The target was 2-oxo-4-hydroxy-4-carboxy-5-ureidoimidazoline decarboxylase from Actinomycetes: MCVLAGVELSEADLAACCASRRWVAAVGGHRDPAALRAASRRALDELAWADIEEALAAHPRIGERAGGGGREAGWSRGEQSGMDGAAAELREALAEGNRAYEERFGHVFLIRASGRSALEMLAELRERLRNDPETERAVVRRELAEIVDLRLAKLVKESR

The starting binder was a 119-residue nanobody: EVQLVESGGGVVQPGGSLRLSCAASGFTFSDYDMYWYRQAAGIERELIASISPRGFAEYVDSVKGRFTISRDNSENTMYLQMNSLRAEDTGLYYCAAFQLVNGEVNQYWGQGTLVTVSS

A model of the two together, with the target as the first chain:
Amino acid sequence: MCVLAGVELSEADLAACCASRRWVAAVGGHRDPAALRAASRRALDELAWADIEEALAAHPRIGERAGGGGREAGWSRGEQSGMDGAAAELREALAEGNRAYEERFGHVFLIRASGRSALEMLAELRERLRNDPETERAVVRRELAEIVDLRLAKLVKESR
Amino acid sequence: EVQLVESGGGVVQPGGSLRLSCAASGFTFSDYDMYWYRQAAGIERELIASISPRGFAEYVDSVKGRFTISRDNSENTMYLQMNSLRAEDTGLYYCAAFQLVNGEVNQYWGQGTLVTVSS
């Protein structure tokens, strides 16, 4: 028999997982990890695009080092470990791609970087640059949900 | 009329070698990044290697040291030399071309050439 242990999470802790204030409000107050994860999935499905954009504004570009010592910055640096040792040409191509993506779509290029190399991320950026806006918004929502789910799992583990 | 035509696929034993070619026409080949992708049955295609217009090559970890990408801009052709082939290298191999100019993407795909590594 498994006994569930509650967790206590601040608004700042939750914001490190997803910077949408609507998301933070929707998942705040849950102490059971399973209930928290379920609330997160429901909240993410209900976010308006403006809420998604708010969440995206906290994310650094792929290939740029997240500054600071905060939890979110540390998680961001770890998630991008596939960029370690990337050749200068790859980094330059990613920078060019990021500029083109932001110019076209109006927000940062978001991808779940864990488990992907710099070359794989660049190839996906270049393919996604061809998406129409509606298709790209759906991809962004999927990638955000994956990132949030991973960060929430880390947050719960770190809060024990 | 853009065309990318792969050739050189075939059946080979594990440990063997093959050389693939991708002949390009209908665009300024020397301006494009060129790529090899592969697709095993029932899964999504995966990127395996790239080569820039200036000749800088990059590889995914699974093929580093075994595969060599190259290009001949005078012949509008890209190559993939595949050595030490394994059963998991079996798949349909596609070339692709990519260019980003003034925020606009041009991308073209070939139809693929089949490589079978039979064990």
């Amino acid at each position: 028999m498994c006994v569930l242990a509650g967790v206590e999470l601040s608004e700042a802790d939750l914001a490190a997982c997803c910077a949408s204030r609507r998301w933070v409000a929707a998942v705040g107050g849950h102490r059971d990890p399973a209930a928290l994860r379920a609330a997160s999935r429901r909240a993410l499905d209900e976010l308006a695009w403006a809420d998604i954009e708010e969440a995206l504004a906290a994310h650094p570009r792929i290939g740029e080092r997240a500054g600071g010592g905060g939890r979110e910055a540390g998680w961001s640096r770890g998630e991008q470990s596939g960029m370690d040792g990337a050749a200068a040409e790859l980094r330059e191509a990613l920078a060019e791609g990021n500029r083109a993506y932001e110019e076209r779509f109006g927000h940062v290029f978001l991808i779940r970087a864990s488990g992907r190399s710099a070359l794989e991320m660049l190839a996906e950026l270049r393919e996604r640059l061809r998406n129409d806006p509606e298709t790209e918004r759906a991809v962004v929502r999927r990638e955000l949900a994956e990132i949030v789910d991973l960060r929430l799992a880390k947050l719960v583990k770190e809060s024990r | 009329e853009v065309q990318l035509v792969e050739s050189g696929g075939g059946v080979v034993q594990p440990g063997g070698s093959l050389r693939l070619s991708c002949a390009a026409s209908g665009f300024t080949f020397s301006d494009y990044d060129m790529y090899w992708y592969r697709q095993a049955a029932g899964i999504e295609r995966e990127l395996i290697a790239s080569i820039s217009p200036r000749g800088f090559a990059e590889y995914v970890d699974s093929v580093k040291g075994r595969f060599t990408i190259s290009r001949d801009n005078s012949e509008n052709t890209m190559y993939l030399q595949m050595n030490s082939l394994r059963a998991e290298d079996t798949g349909l191999y596609y070339c692709a071309a990519f260019q980003l100019v003034n925020g606009e993407v041009n991308q073209y795909w070939g139809q693929g050439t089949l490589v079978t590594v039979s064990s």

The site was largely helical. One stretch of the target, from Leu119 to Arg130, mixed leucines with the charged Glu120, Arg126, Glu127 and Arg130, and another supplied Glu89, Glu96 and Ala100. The nanobody met this surface with all three CDR loops and part of its framework. Residues are numbered sequentially along each chain, without an antibody scheme. All structures and binding outcomes here were predicted by computation, and none came from an assay.

The starting sequence served as the first working design. E58V, in CDR2, was predicted to be harmful. The binder's Glu58 had rested against target Leu119, and with valine the complex could not be modelled reliably. Valine might seem a natural partner for leucine, but its short, branched side chain may have lacked the reach of glutamate.

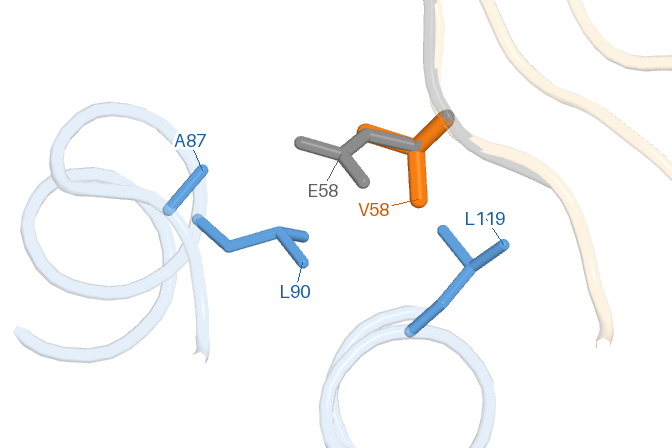
E58V is shown near target Ala87, Leu90 and Leu119, with the old side chain in gray, the new one in orange and target residues in blue. Only one of the repeated predictions is pictured each time, with dashes for its possible hydrogen bonds; the description keeps to bonds found in a majority of the models.

The CDR3 mutation Q107D was expected to give a much weaker binder. Gln107 had lain against target Arg130, and the aspartate candidate found no dependable placement. An acid can pair with arginine, but this shorter one may have given up the packing without reaching a salt bridge, and target Glu127 could have repelled it.

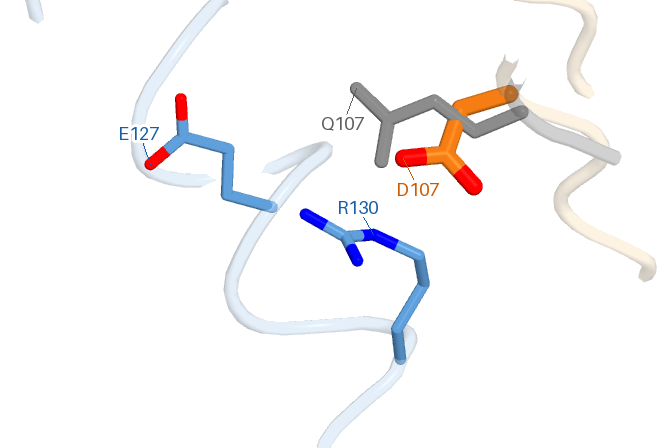
Q107D is shown with target Glu127 and Arg130.

In CDR1, Y35E was predicted to be very harmful. Tyr35 had formed a hydrogen bond to target Arg126, and no convincing complex emerged with glutamate. The binder's Asp33 already paired with that arginine, so another acid probably offered little in exchange for the ring.

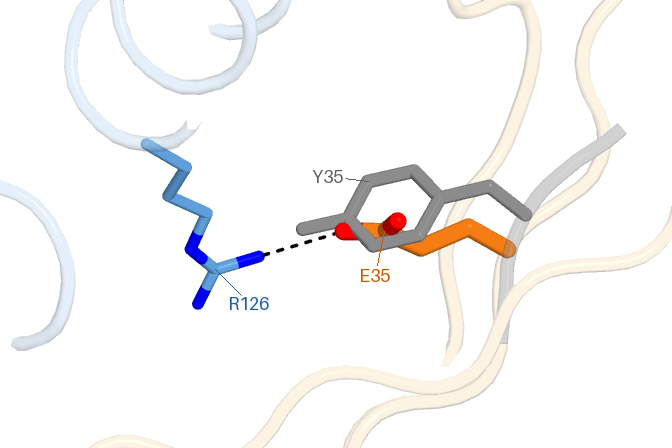
Y35E appears beside target Arg126.

The candidate carrying V105P in CDR3 was expected to be a stronger binder, and it became the working design. Val105 had touched target Leu129 and Arg130 and made a backbone hydrogen bond to Arg130. Proline kept the packing but lost the bond. Because its ring restricts the backbone, it may have held the loop in a shape suited to this helix, outweighing that loss.

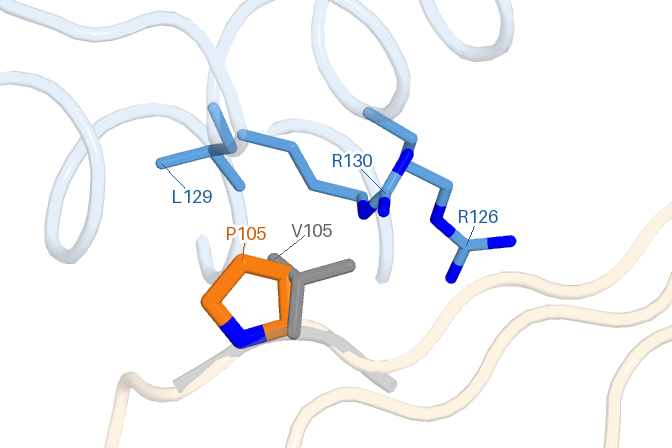
V105P is drawn with target Arg126, Leu129 and Arg130.

F98L, also in CDR3, was predicted to do considerable harm. Phe98 had pressed against target Arg126, whereas the leucine candidate could not be placed with confidence. A flat aromatic face can interact favorably with arginine's charged group, and hydrophobicity alone seemed a poor substitute.

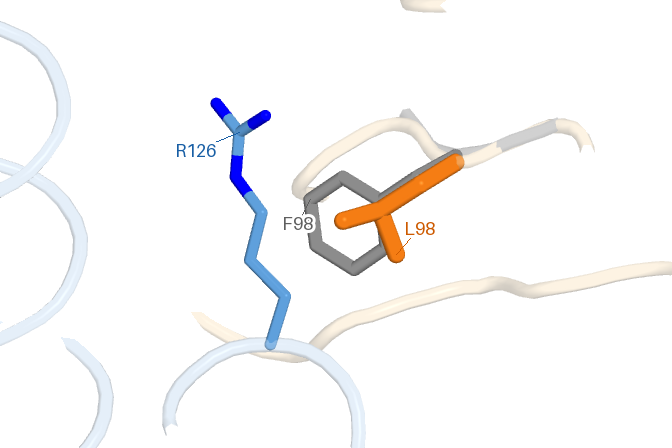
F98L is overlaid on the earlier pose beside target Arg126.

With V101S/P105V in CDR3, the nanobody was expected to bind far more weakly. Position 101 made no lasting target contact as either residue, and the restored Val105 touched target Leu129 and Arg130 as proline had. The contacts did not explain the result. A change in loop shape was plausible, but the two mutations' shares could not be separated.

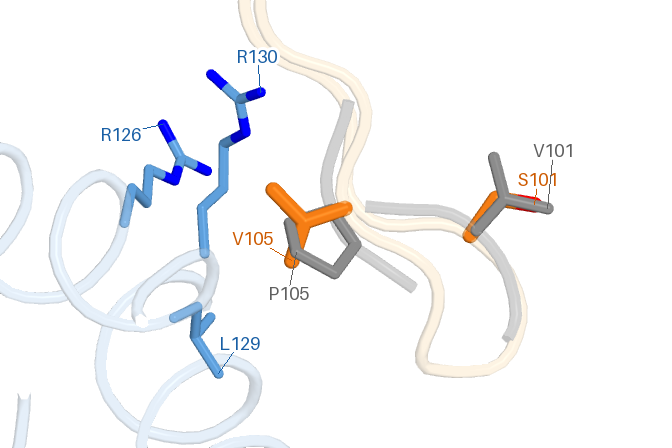
V101S/P105V is shown with target Arg126, Leu129 and Arg130.

Y35F was predicted to be harmful. Phenylalanine still lay against target Arg126 but could not hydrogen-bond to it, and the binder's framework Leu47 lost contact with target Glu120. The penalty was milder than with glutamate, suggesting that both the ring and the hydroxyl of tyrosine contributed.

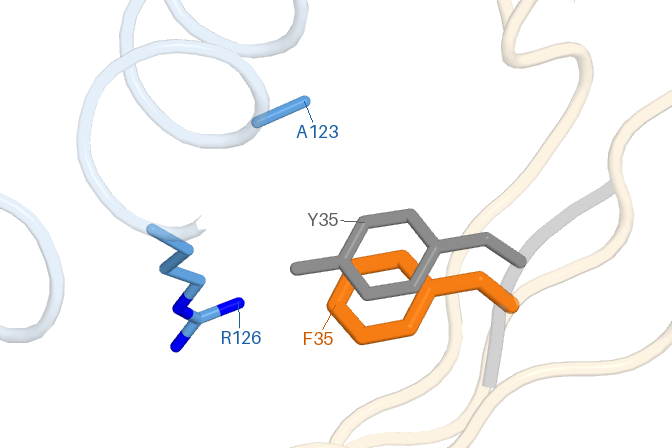
Y35F appears with target Ala123 and Arg126.

The CDR2 mutation F56N was predicted to be helpful and joined V105P in the working design. Phe56 had simply rested against target Glu89. Asparagine preserved that contact and added a hydrogen bond, so its amide was probably a better neighbor for the carboxylate than a nonpolar ring had been.

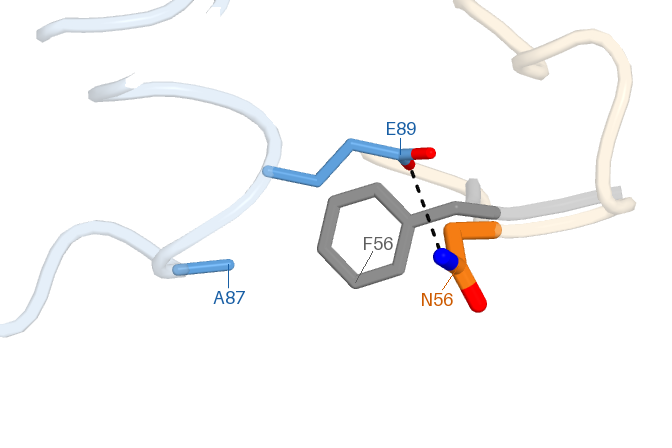
F56N is drawn near target Ala87 and Glu89.

Q99R/W107 changes in CDR3, written Q99R/Q107W, were expected to make a stronger binder, and both were carried forward. Position 99 had no persistent target contact before or after. Where Gln107 had reached only target Arg130, tryptophan spread across Arg126, Glu127 and Arg130 and hydrogen-bonded to the backbone of Arg126. The binder's framework Tyr37 also gained packing against target Glu127. The broad indole ring was the likelier source of the gain, although this candidate alone could not separate the mutations.

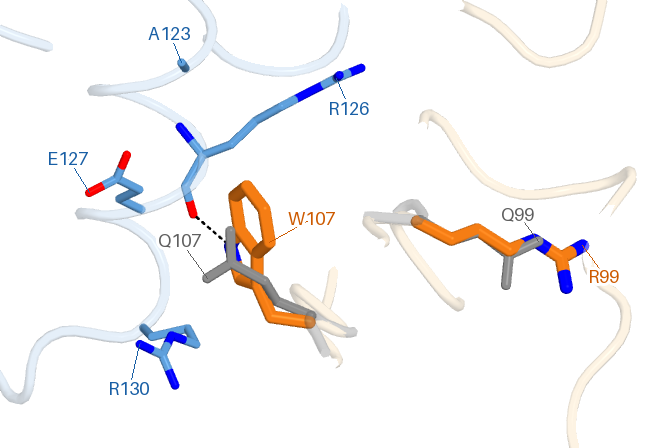
Q99R/Q107W is shown with target Ala123, Arg126, Glu127 and Arg130.

Against this working design, F98M was predicted to be very harmful. Replacing the ring that met target Arg126 left no reliable binding arrangement. Methionine is flexible and close to phenylalanine in size, so the result again pointed to a need for an aromatic face.

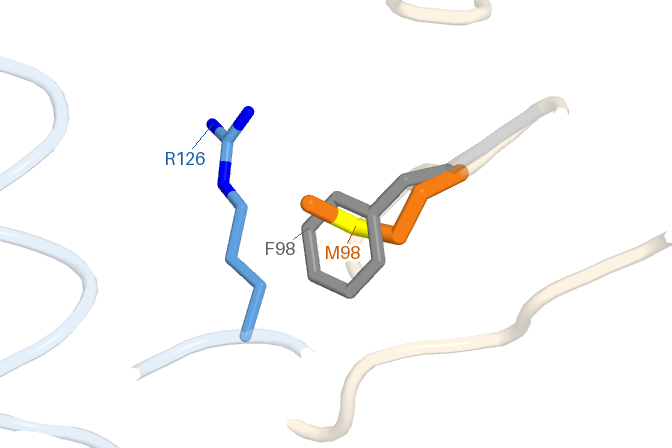
F98M is overlaid on the earlier pose next to target Arg126.

A much weaker binder was expected from E58T. In the working design, Glu58 lay against both target Leu90 and Leu119, and with threonine the binder's placement became uncertain. Like valine, threonine branches near the backbone and may have been too short to span these leucines.

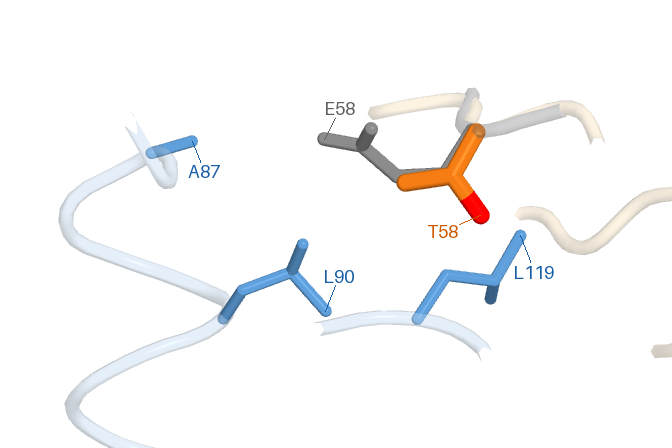
E58T is overlaid on the earlier pose with target Ala87, Leu90 and Leu119.

The pair F98E/W107E was predicted to be highly harmful. It removed the rings that covered target Arg126, Glu127 and Arg130, and no trustworthy complex remained. Charges complementary to the arginines apparently could not replace that packing, though neither mutation was tested alone.

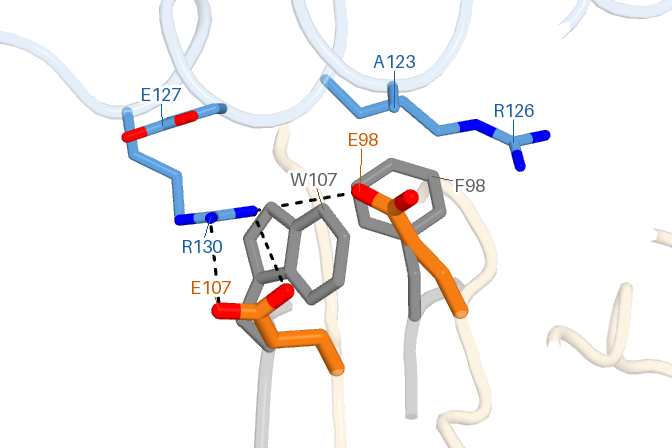
F98E/W107E appears with target Ala123, Arg126, Glu127 and Arg130.

The E58W candidate was expected to be a far weaker binder. Tryptophan kept the contact with target Leu90 but lost Leu119. The binder shifted, and its Tyr37 no longer packed against target Glu127. The ring may have been too bulky for a space that accommodated slender, flexible glutamate.

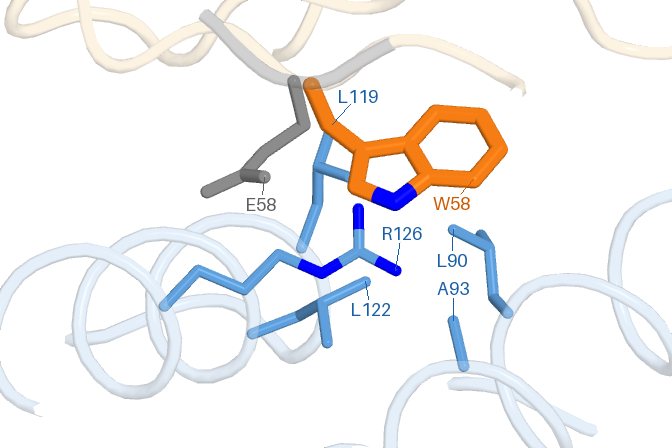
E58W is shown with the old binder laid onto the new pose, near target Leu90, Ala93, Leu119, Leu122 and Arg126.

N56F/W107R was predicted to be very harmful. The binder gave up the Asn56 amide that bonded to target Glu89 and the Trp107 ring that lay along the helix, and its position could no longer be established. Arg107 might have been repelled by target Arg126 and Arg130, but its effect was not isolated from the reversion at position 56.

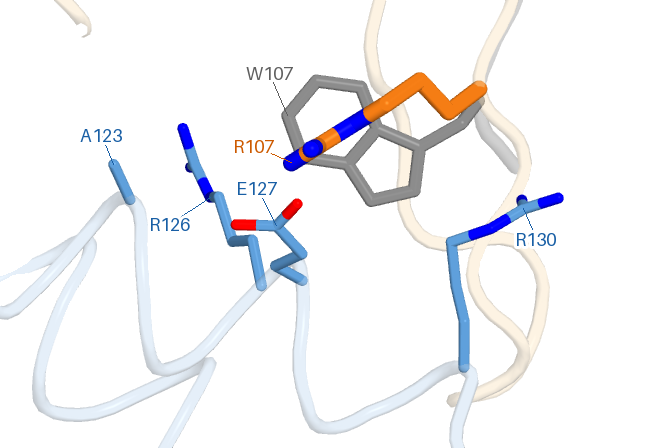
W107R is drawn with target Ala123, Arg126, Glu127 and Arg130.

F98D was expected to weaken binding greatly. With aspartate in place of the ring against target Arg126, modelling gave no settled complex. As with leucine and methionine, the missing aromatic surface was the simplest explanation, and an opposite charge did not appear to compensate.

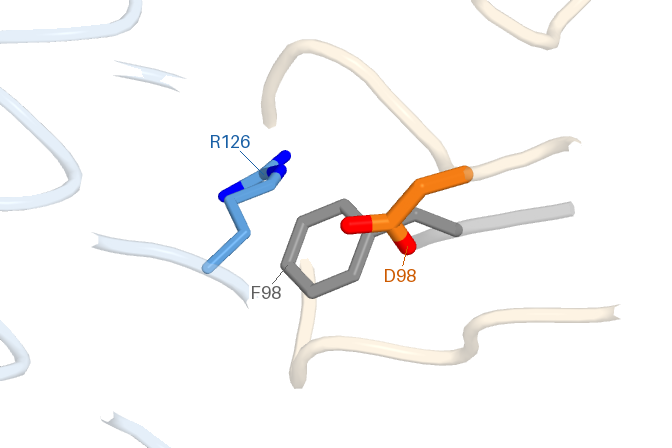
F98D appears beside target Arg126.

The reversion W107Q was predicted to be harmful. Glutamine touched only target Arg130, losing the packing against Arg126 and Glu127 and the hydrogen bond to the Arg126 backbone. Since the binder's Arg99 stayed in place, this candidate isolated a predicted benefit from tryptophan. Whether Arg99 added anything remained unknown.

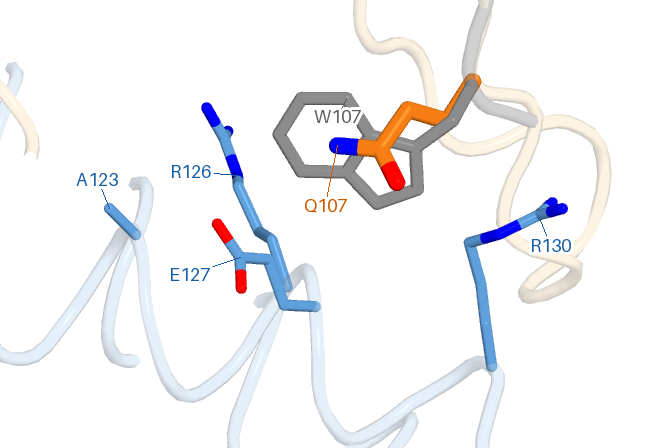
W107Q is shown with target Ala123, Arg126, Glu127 and Arg130.

A weaker binder was expected from P105V/W107T. Valine retained the contacts with target Leu129 and Arg130, while threonine reached only Arg130. Elsewhere, the binder's Tyr37 lost its packing against target Glu127, and its Glu104 lost a salt bridge to target Arg104. Together the mutations may have loosened the seating of CDR3.

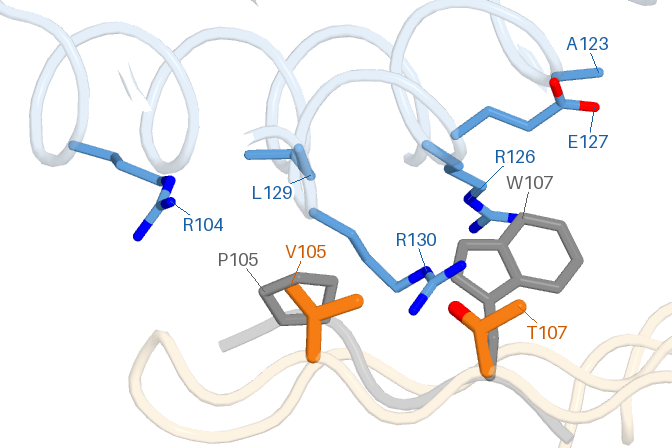
P105V/W107T is drawn with target Arg104, Ala123, Arg126, Glu127, Leu129 and Arg130.

Y35A was predicted to be severely harmful. Alanine removed both the ring and the hydroxyl that bonded to target Arg126, leaving no credible bound arrangement. This fitted the other mutations at position 35, where losing the hydroxyl was costly and losing the ring as well was more so.

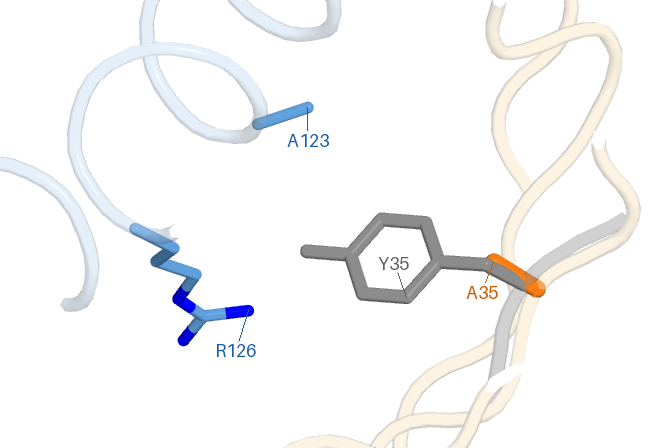
Y35A is overlaid on the earlier pose near target Ala123 and Arg126.

The best design overall carried F56N/Q99R/V105P/Q107W, had a confidently modelled interface and was expected to be a much stronger binder than the starting nanobody: EVQLVESGGGVVQPGGSLRLSCAASGFTFSDYDMYWYRQAAGIERELIASISPRGNAEYVDSVKGRFTISRDNSENTMYLQMNSLRAEDTGLYYCAAFRLVNGEPNWYWGQGTLVTVSS

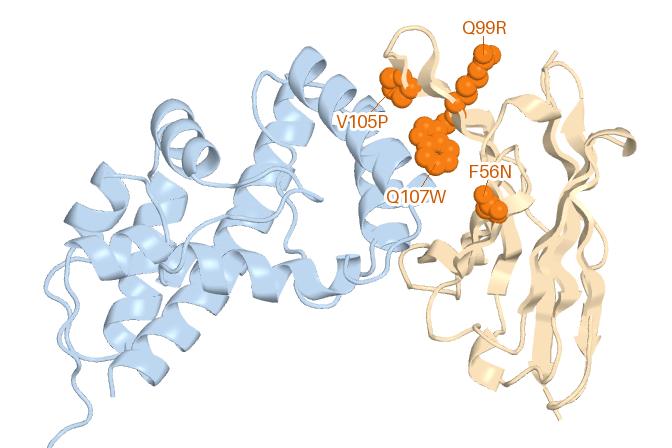
The whole final complex is shown with the target in pale blue, the binder in pale orange and the side chains of F56N/Q99R/V105P/Q107W as orange spheres.

The predictions favored a binder that surrounded target Arg126 with aromatic side chains alongside a salt bridge from Asp33. Tyr35 supplied a ring and a hydrogen bond, Phe98 a flat face, and Trp107 a broad surface extending to target Glu127 and Arg130. They also preferred rigid proline at binder position 105 against target Leu129 and Arg130, hydrogen-bonding asparagine at 56 beside target Glu89, and long, slender glutamate at 58 against target Leu90 and Leu119.

Other modelled contacts were never tested by mutation. The binder's Ser52 and Arg54 engaged target Glu89, its Leu100 met Glu96 and Ala100, and its Glu104 paired with Arg104. Its framework residues Tyr37, Leu47 and Val60 together covered target Leu119, Glu120, Ala123 and Glu127.

The predictions disfavored non-aromatic replacements at binder positions 35, 98 and 107, and either short, branched residues or a bulky ring at 58. Above all, they argued against trading packing for negative charge near Arg126 and Arg130, since every candidate that introduced an acid there was expected to bind much more weakly.